Substitutions in a minibinder against a phosphotyrosine phosphatase domain

Our target is a phosphotyrosine protein phosphatase I domain-containing protein from Tremellomycetes.

Target sequence: MTNQRERITVLMVCLGRSPMAEAVLKHEISTHLSIQQKFDIYVDSAGTGAYHEGEEADDRTIAVCKKHGIKADSIARAVIKEDFAKFNYILAMDQSNLQTLLNRQPSSSTSQISLFGSFSPSIPSSQQGKSKTKAEAISDPYYGGRDGFEISYRKCGEFAKGFLEYLERERA

Starting minibinder, 83 residues: MDRAEEVREFVRRVIELAKDLRRRGNPEGEKQIKRAEMMMEDFELLIRGAGNDEDLKRSIVRSFFSDADIMYRRLKKIERKLQ

Backbone model:
Amino acid sequence: MTNQRERITVLMVCLGRSPMAEAVLKHEISTHLSIQQKFDIYVDSAGTGAYHEGEEADDRTIAVCKKHGIKADSIARAVIKEDFAKFNYILAMDQSNLQTLLNRQPSSSTSQISLFGSFSPSIPSSQQGKSKTKAEAISDPYYGGRDGFEISYRKCGEFAKGFLEYLERERA
Amino acid sequence: MDRAEEVREFVRRVIELAKDLRRRGNPEGEKQIKRAEMMMEDFELLIRGAGNDEDLKRSIVRSFFSDADIMYRRLKKIERKLQ
């Protein structure tokens, strides 16, 4: 096939694993016609906490995604050194994840590491995707009780849409 | 009580629940204990590494409270199955 779309690789990272962010971004890509026509986007997720390796997603994450017709069924895996060679974009859910990733990134890596929240529409376009841009973290279930998962879902959607607009702008 | 100590207390409760479930026949008992102990070790390493960066410390605390809650709930689900 001679019509090759630009391949873009994206890793969603939190402490355990971010199957919600991964699933929501995949869903947003699937409904975004111009993105699909321009790019071949591969999305995965991983955790900075190796002790989660092999675990299923939290039941509450599965439930909130299922309520919105999205399947969040990824099995947890740890971030590995090879991820910094494979992924163009590595998107952290909070500042702790971001700092861990920046500390682990080899000097040879060109992965762009930033907060997922840095793609919020409230962030000026010139500041989006930069590792120093301060931005809202994805709410952890601890802070919102049952409604916290719904809030996290909506934030993932917001940031995912912003990220896709960023890709169209920056890779046009 | 400082927020880091609150996380330590919660993770200790998770470790103790994992140990209790091993004694009560959880076939994954050793694995769950090790996971909980690794969570404590990772927390301590990250908090120590944050030094005087209070914003980073708050982020670490928030992340590990959530993580401890997830592990605790998973263990409570195992507990119900052992009944």
């Amino acid at each position: 096939m001679t019509n090759q779309r630009e391949r873009i690789t994206v890793l969603m990272v939190c402490l355990g694993r971010s199957p919600m962010a991964e699933a929501v971004l995949k869903h947003e890509i699937s409904t975004h016609l111009s993105i699909q026509q321009k790019f071949d986007i591969y999305v995965d997720s991983a955790g900075t906490g190796a002790y989660h390796e092999g675990e299923e997603a939290d039941d509450r994450t599965i439930a909130v995604c299922k309520k919105h017709g999205i399947k969040a069924d990824s099995i947890a895996r740890a971030v590995i050194k090879e991820d910094f060679a494979k992924f163009n974009y590595i998107l952290a859910m909070d500042q702790s994840n971001l700092q861990t990733l920046l500390n682990r990134q080899p000097s040879s890596s060109t992965s762009q590491i930033s907060l997922f929240g840095s793609f919020s529409p409230s962030i000026p376009s010139s500041q989006q995707g930069k590792s120093k841009t301060k931005a809202e973290a994805i709410s952890d279930p601890y802070y919102g009780g049952r409604d916290g998962f719904e809030i996290s879902y909506r934030k993932c959607g917001e940031f995912a849409k912003g990220f896709l607009e960023y890709l169209e702008r920056e890779r046009a | 009580m400082d927020r880091a100590e609150e996380v330590r207390e919660f993770v200790r409760r998770v470790i103790e629940l994992a140990k209790d479930l091993r004694r009560r026949g959880n076939p994954e008992g050793e694995k769950q204990i090790k996971r909980a102990e690794m969570m404590m070790e990772d927390f301590e390493l990250l908090i120590r590494g944050a030094g005087n960066d209070e914003d980073l410390k708050r982020s670490i605390v928030r992340s590990f409270f959530s993580d401890a809650d997830i592990m605790y709930r998973r263990l409570k689900k195992i507990e119900r199955k052992l009944q």

Every structure here is predicted, and every effect comes from comparing computed interfaces rather than from measurement.

We begin with M38F+L56I+R73Y. The binder's Met38, on helix 2, rests against target Tyr51. On helix 3, Leu56 meets target Gln95 and Gln99, and Arg73 lies against the similarly charged target Arg60. The substitutions are predicted to make it bind worse. All those partners remain, and Tyr73 adds target Asp59 while removing the like-charge pairing, so the contacts do not explain the loss.

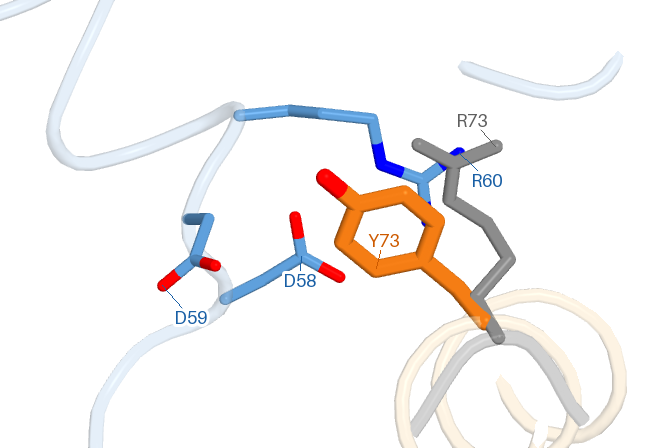
R73Y beside target Asp59 and Arg60, with the old side chain gray, the new one orange and target residues blue. In every panel, a dashed line is a polar contact in that particular model; the text counts only contacts that most of the models share.

Trial 2 is M38F+R62N+R74K. Met38 touches target Tyr51, while on helix 3 Arg62 touches target Tyr143 and Arg74 forms a salt bridge with target Glu55. The combination is roughly neutral for predicted binding. Asn62 loses its partner, but Phe38 keeps its own and Lys74 preserves the salt bridge, which may be enough.

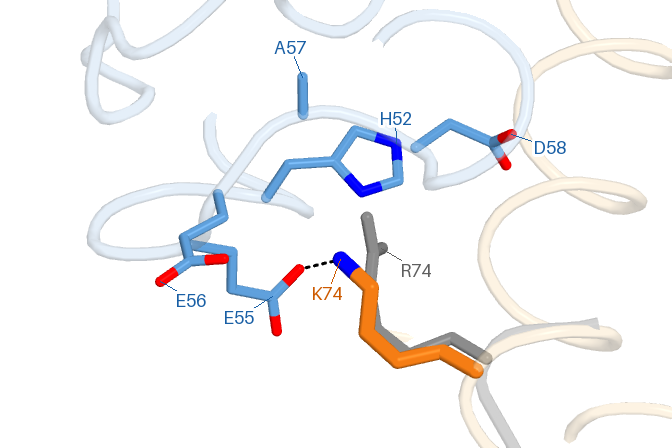
R74K near target His52, Glu55 and Glu56.

Trial 3, R62I, changes only the arginine lying on target Tyr143. We'd expect binding on par with the incumbent, our best design so far. Ile62 touches target Asp140 and Tyr143, so the positive charge seems dispensable.

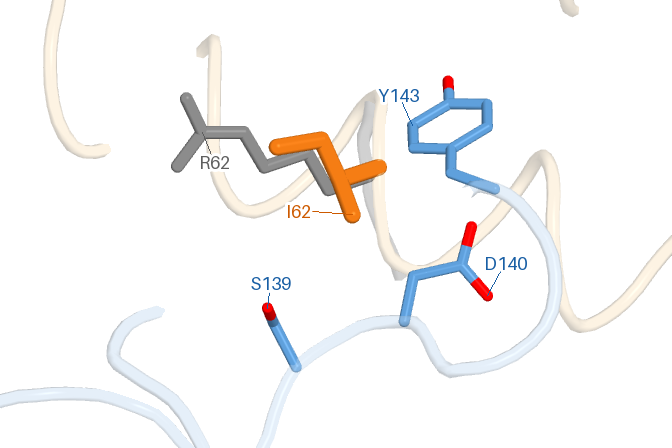
R62I beside target Asp140 and Tyr143.

Trial 4 is D67K, on helix 3. Asp67 sits against target Leu15 and hydrogen bonds to target Tyr51 and His52. In modelled binding, the variant is inferior to the incumbent. Lys67 touches only the tyrosine and makes neither bond. A long, positive side chain probably fits this spot poorly.

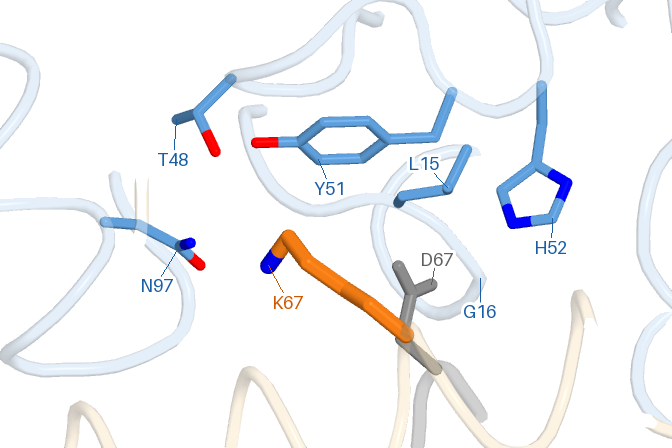
D67K among target Leu15, Tyr51 and His52.

Trial 5 is S59L+R62K+I70Y, all on helix 3. Ser59 hydrogen bonds to the target backbone at Gln95 and Ser96, Arg62 meets target Tyr143, and Ile70 grazes target Asp58 and Arg60. The predicted outcome is a large loss of affinity. The binder can no longer be placed reliably, so we have no contacts to read. Losing the serine hydroxyl or adding bulk at position 70 could each be responsible.

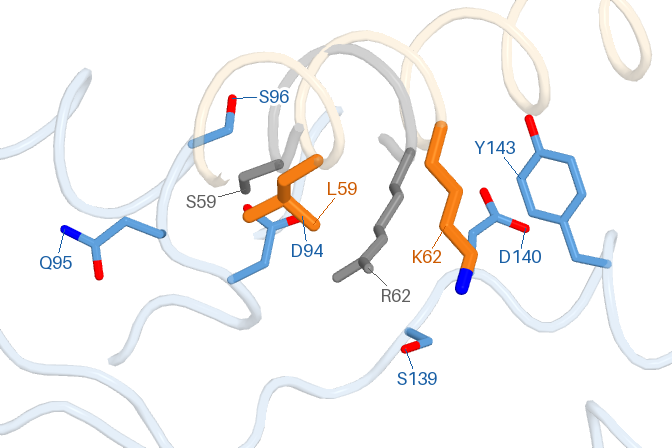
S59L and R62K near target Gln95, Ser96 and Tyr143.

In trial 6, R62W again replaces the neighbor of target Tyr143. The design is predicted to bind much as before. Trp62 finds no lasting partner, suggesting that this contact contributes little.

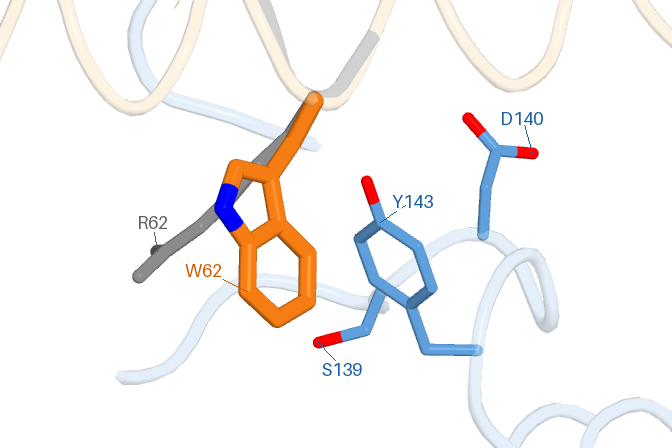
R62W near target Asp140 and Tyr143.

Trial 7, F65Y, adds a hydroxyl to a helix 3 ring that leans on target Tyr142. Computed binding is essentially unaffected. Tyr65 holds no consistent contact, so this ring pairing also looks expendable.

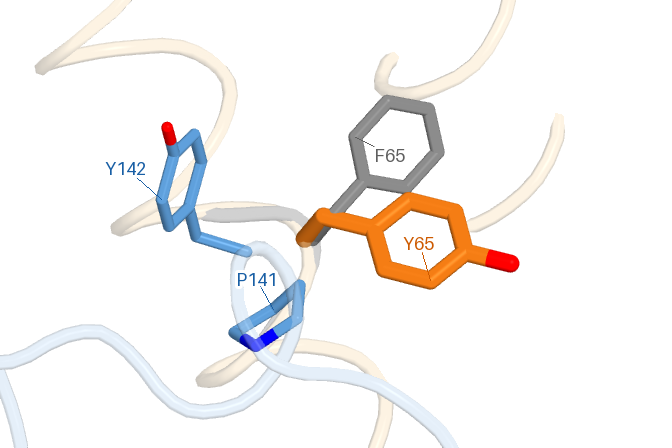
F65Y near target Pro141 and Tyr142.

Trial 8 is D69L, where helix 3 makes a salt bridge to target Arg60. We'd expect binding to match the incumbent's. Leu69 lies against target Tyr142 instead, and nonpolar contact may offset the lost charge pair. We still carry the starting design.

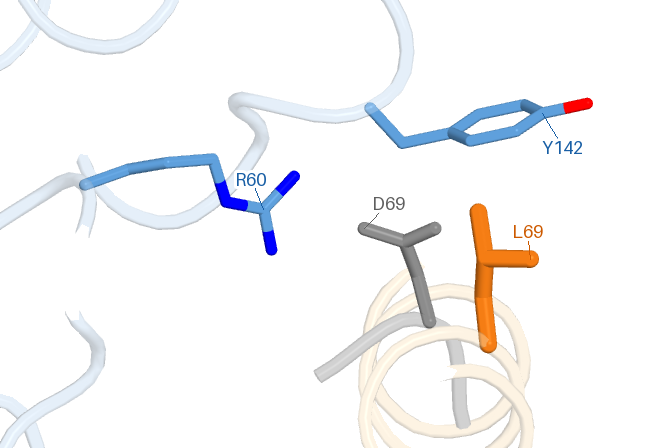
D69L with target Arg60 and Tyr142.

Trial 9, D67S, returns to the aspartate touching target Leu15, Tyr51 and His52. In predicted binding the variant is superior, and it becomes the incumbent. Ser67 lets go of the tyrosine but keeps the leucine contact and the hydrogen bond to the histidine. Binder Asp42 now hydrogen bonds to target Tyr51, binder Phe64 reaches that same ring, and binder Ile70 meets target His52. Some of these gains also appeared with lysine, so the likely advantage is a small side chain that makes room while retaining the histidine bond.

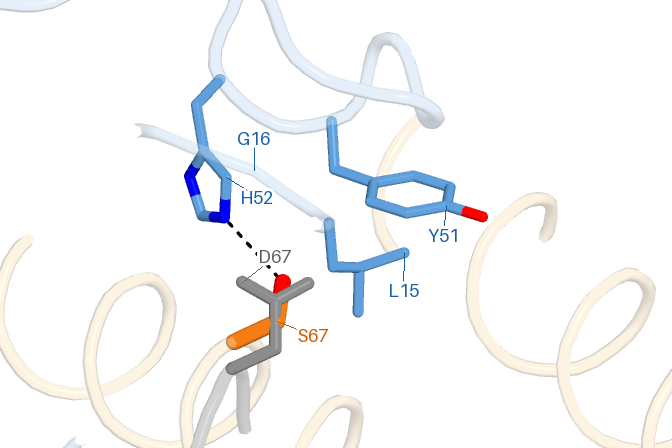
D67S among target Leu15, Gly16, Tyr51 and His52.

Trial 10, D69P, replaces the aspartate paired with target Arg60. The prediction is a loss of affinity. Pro69 touches target Tyr142, just as leucine did without penalty. The likelier problem is therefore the backbone, since proline lacks the amide hydrogen that a helix uses for bonding.

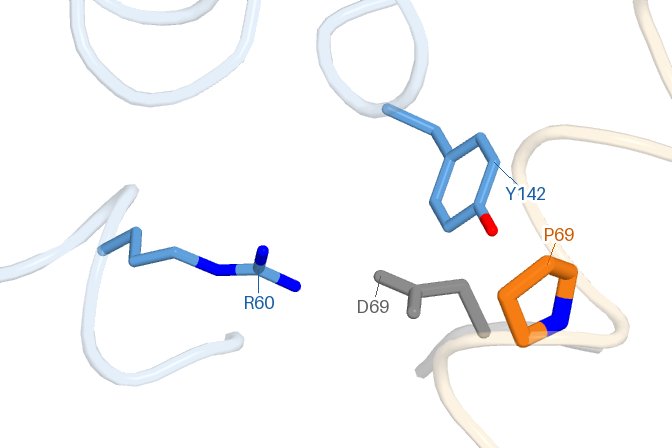
D69P with target Arg60 and Tyr142.

Trial 11, D42K, reverses the charge of the helix 2 residue that hydrogen bonds to target Tyr51. It is predicted to make the design bind far worse, and no trustworthy bound arrangement emerges. Lysine cannot accept a hydrogen bond from the tyrosine hydroxyl, though its length and charge may matter too.

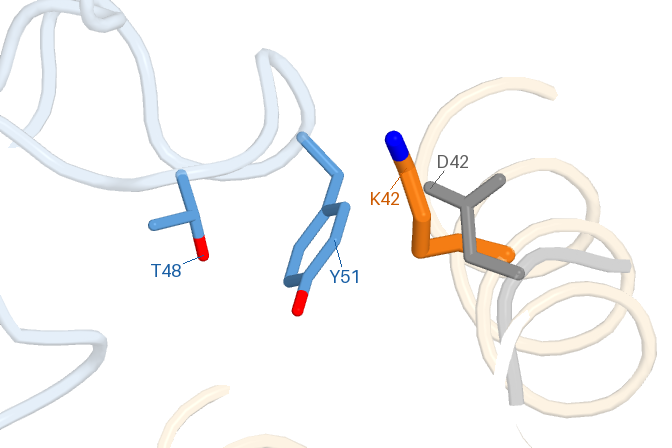
D42K near target Thr48 and Tyr51.

Trial 12 is R35G+I70N+R74K. Arg35, on helix 2, engages the target's Tyr51, Glu55 and Glu53 backbone. Ile70 touches target His52 and Asp58, and Arg74 bonds to the target's His52, Glu55 and Tyr51 backbone. Together the substitutions severely hinder predicted binding. All three new residues merely brush the target, and binder Met38, Asp42 and Phe64 lose interactions with target Tyr51. The whole patch appears to loosen, but we cannot blame a single substitution.

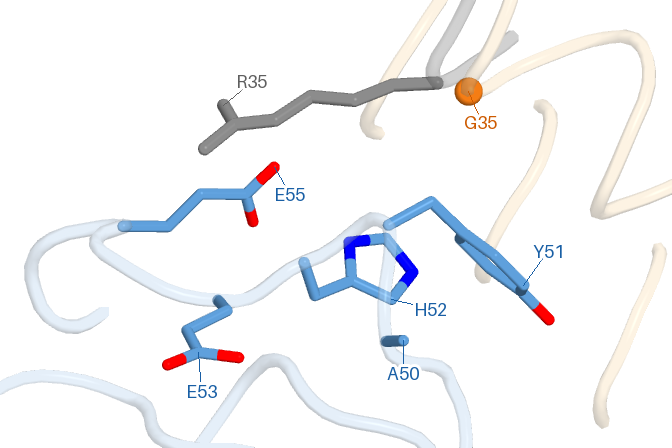
R35G near target Tyr51, Glu53 and Glu55.

Trial 13 is I60T, at a helix 3 residue that only skims target Ser96. We'd expect stronger binding than the incumbent's, and we carry it forward. Thr60 hydrogen bonds to that serine, and binder Ser63 gains a bond to target Asp94. A hydroxyl plausibly suits this polar patch better than a hydrocarbon does.

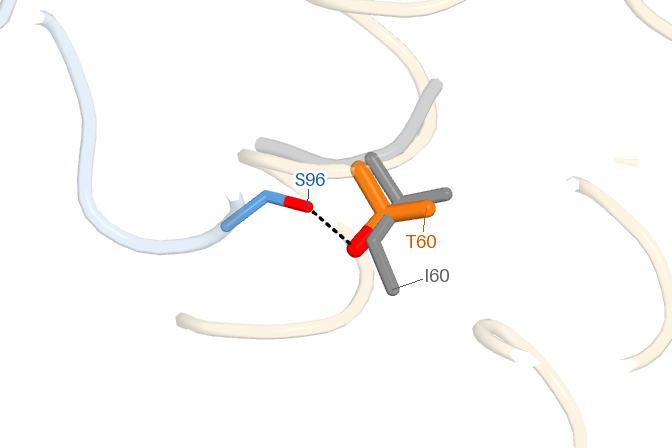
I60T beside target Ser96.

Trial 14 is R62G+M71F+R73H, along helix 3. Arg62 now just grazes target Asp140, Met71 rests on target Tyr51 and His52, and Arg73 still faces target Arg60. In modelled binding this variant surpasses the incumbent and replaces it. Gly62 has no stable contact, Phe71 and His73 keep their predecessors' partners, and binder Gln32 gains a hydrogen bond to target Glu55. Aromatic packing and reduced repulsion may both help. Neither is isolated, however, and trial 1 also removed that repulsion without a net gain.

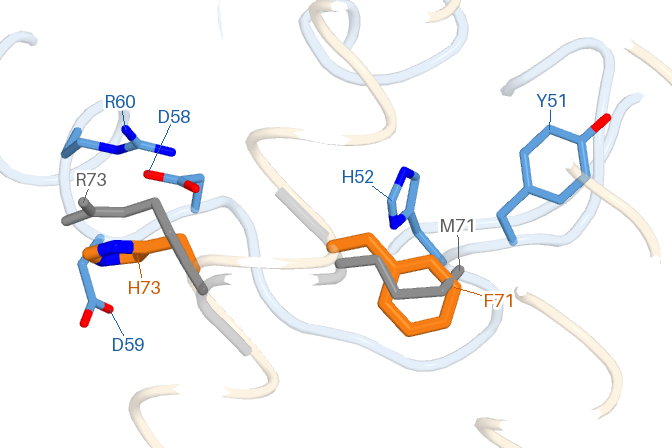
R73H and M71F with target Tyr51, His52 and Arg60.

Trial 15, R35L, replaces the arginine engaging target Tyr51, Glu53 and Glu55. The predicted outcome is little change in affinity. Leu35 keeps only the tyrosine contact, and binder Gln32 loses its hydrogen bond. Since the glycine variant barely reached that ring, covering it may matter more here than charge does.

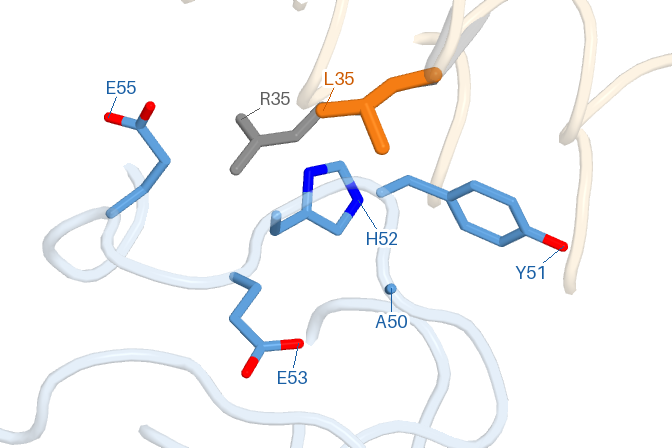
R35L near target Tyr51, Glu53 and Glu55.

Trial 16 is R3E, on helix 1, where Arg3 touches target Tyr142. The design is predicted to bind about the same. Glu3 has no persistent partner, which again suggests that this edge of the interface matters little.

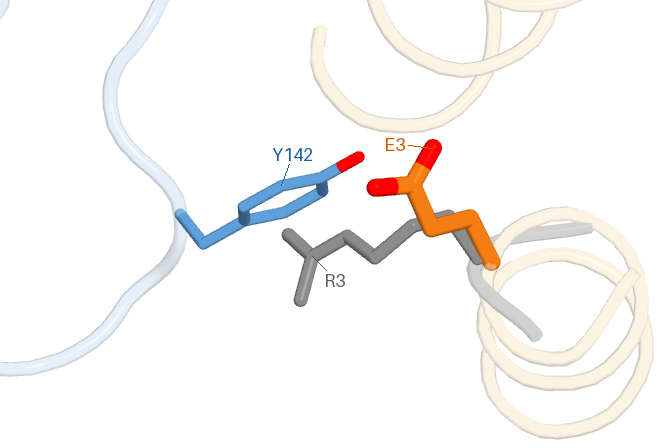
R3E near target Tyr142.

Trial 17 is Q32D+F64L+D69Y. Gln32, on helix 2, bonds to target Glu55, Phe64 lies against target Leu15 and Tyr51, and Asp69 pairs with target Arg60. The combination greatly hinders computed binding. Asp32 disengages, Leu64 scarcely reaches its partners, and Tyr69 shifts to target Tyr142. Losing the phenylalanine ring or placing an acid near the glutamate could be costly, but we cannot separate the three effects.

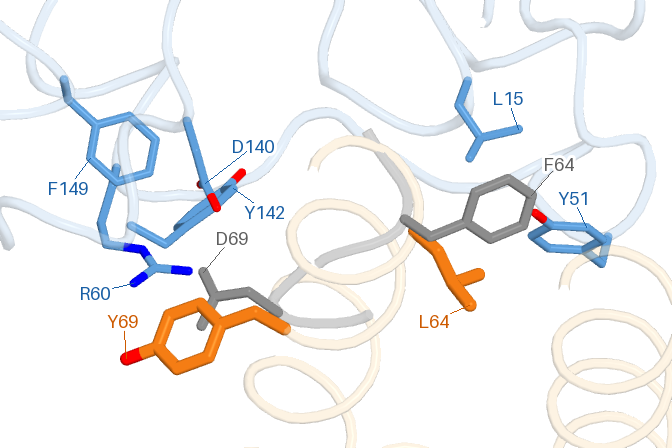
D69Y and F64L with target Leu15, Tyr51, Arg60 and Tyr142.

Trial 18 is E28D+L56I+S67T. Glu28, in a binder loop, sits near the similarly charged target Glu55. Leu56 touches target Gln95, Ser96 and Gln99, while Ser67 touches target Leu15 and bonds to target His52. We'd expect weaker binding than the incumbent's. Asp28 makes no lasting contact, Ile56 loses target Ser96, and Thr67 adds target Tyr51 but gives up the histidine bond. That bond is a reasonable suspect, although L56I also featured in the loss in trial 1.

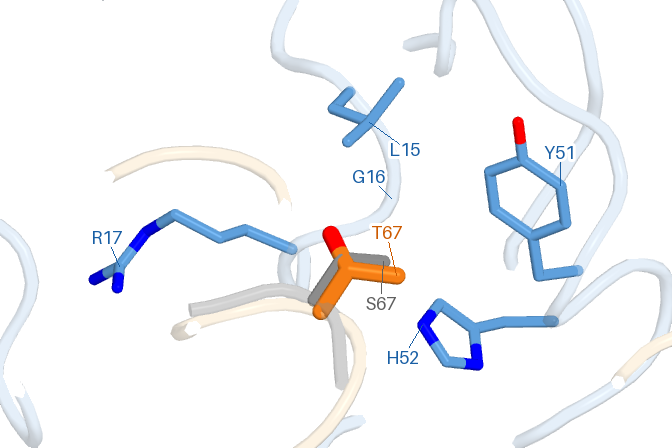
S67T among target Leu15, Tyr51 and His52.

The best design overall is thus the one from trial 14, carrying I60T+R62G+S67 in place of Asp67, together with M71F+R73H. Its interface is confidently modelled, and its predicted binding is far better than the starting design's.

Final sequence: MDRAEEVREFVRRVIELAKDLRRRGNPEGEKQIKRAEMMMEDFELLIRGAGNDEDLKRSTVGSFFSSADIFYHRLKKIERKLQ

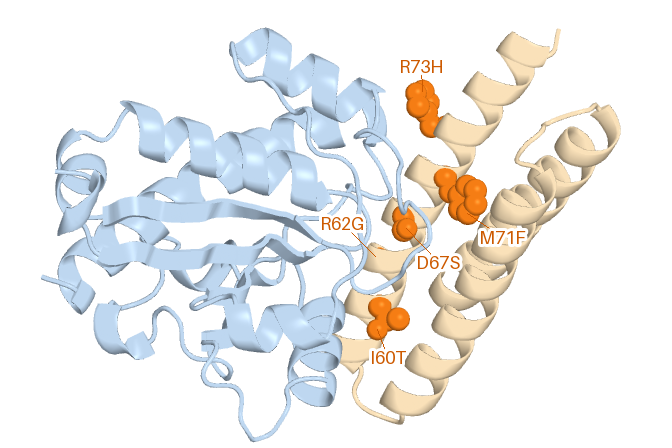
The final complex, with the target pale blue, the binder pale orange and side chains that differ from the start as orange spheres.

So what does this target want? The predictions favor a binder that surrounds target Tyr51 and His52 and neighboring Leu15. On the binder, that means a hydrogen-bonding aspartate at 42, a small serine at 67 bonded to the histidine, and nonpolar packing from Phe64, Ile70 and Phe71, though the evidence for those three comes from combined substitutions. Position 35 seems to need enough length to cover the tyrosine, and a positive residue at 74 pairs with target Glu55. Facing target Asp94 to Ser96, the predictions favor small hydroxyl side chains at binder positions 59, 60 and 63, most clearly Thr60.

Binder positions 3, 62 and 65 look tolerant. The predictions argue against lysine at 42 or 67, proline at 69, and combinations that strip packing from target Tyr51 or bring bulk to binder positions 59 and 70.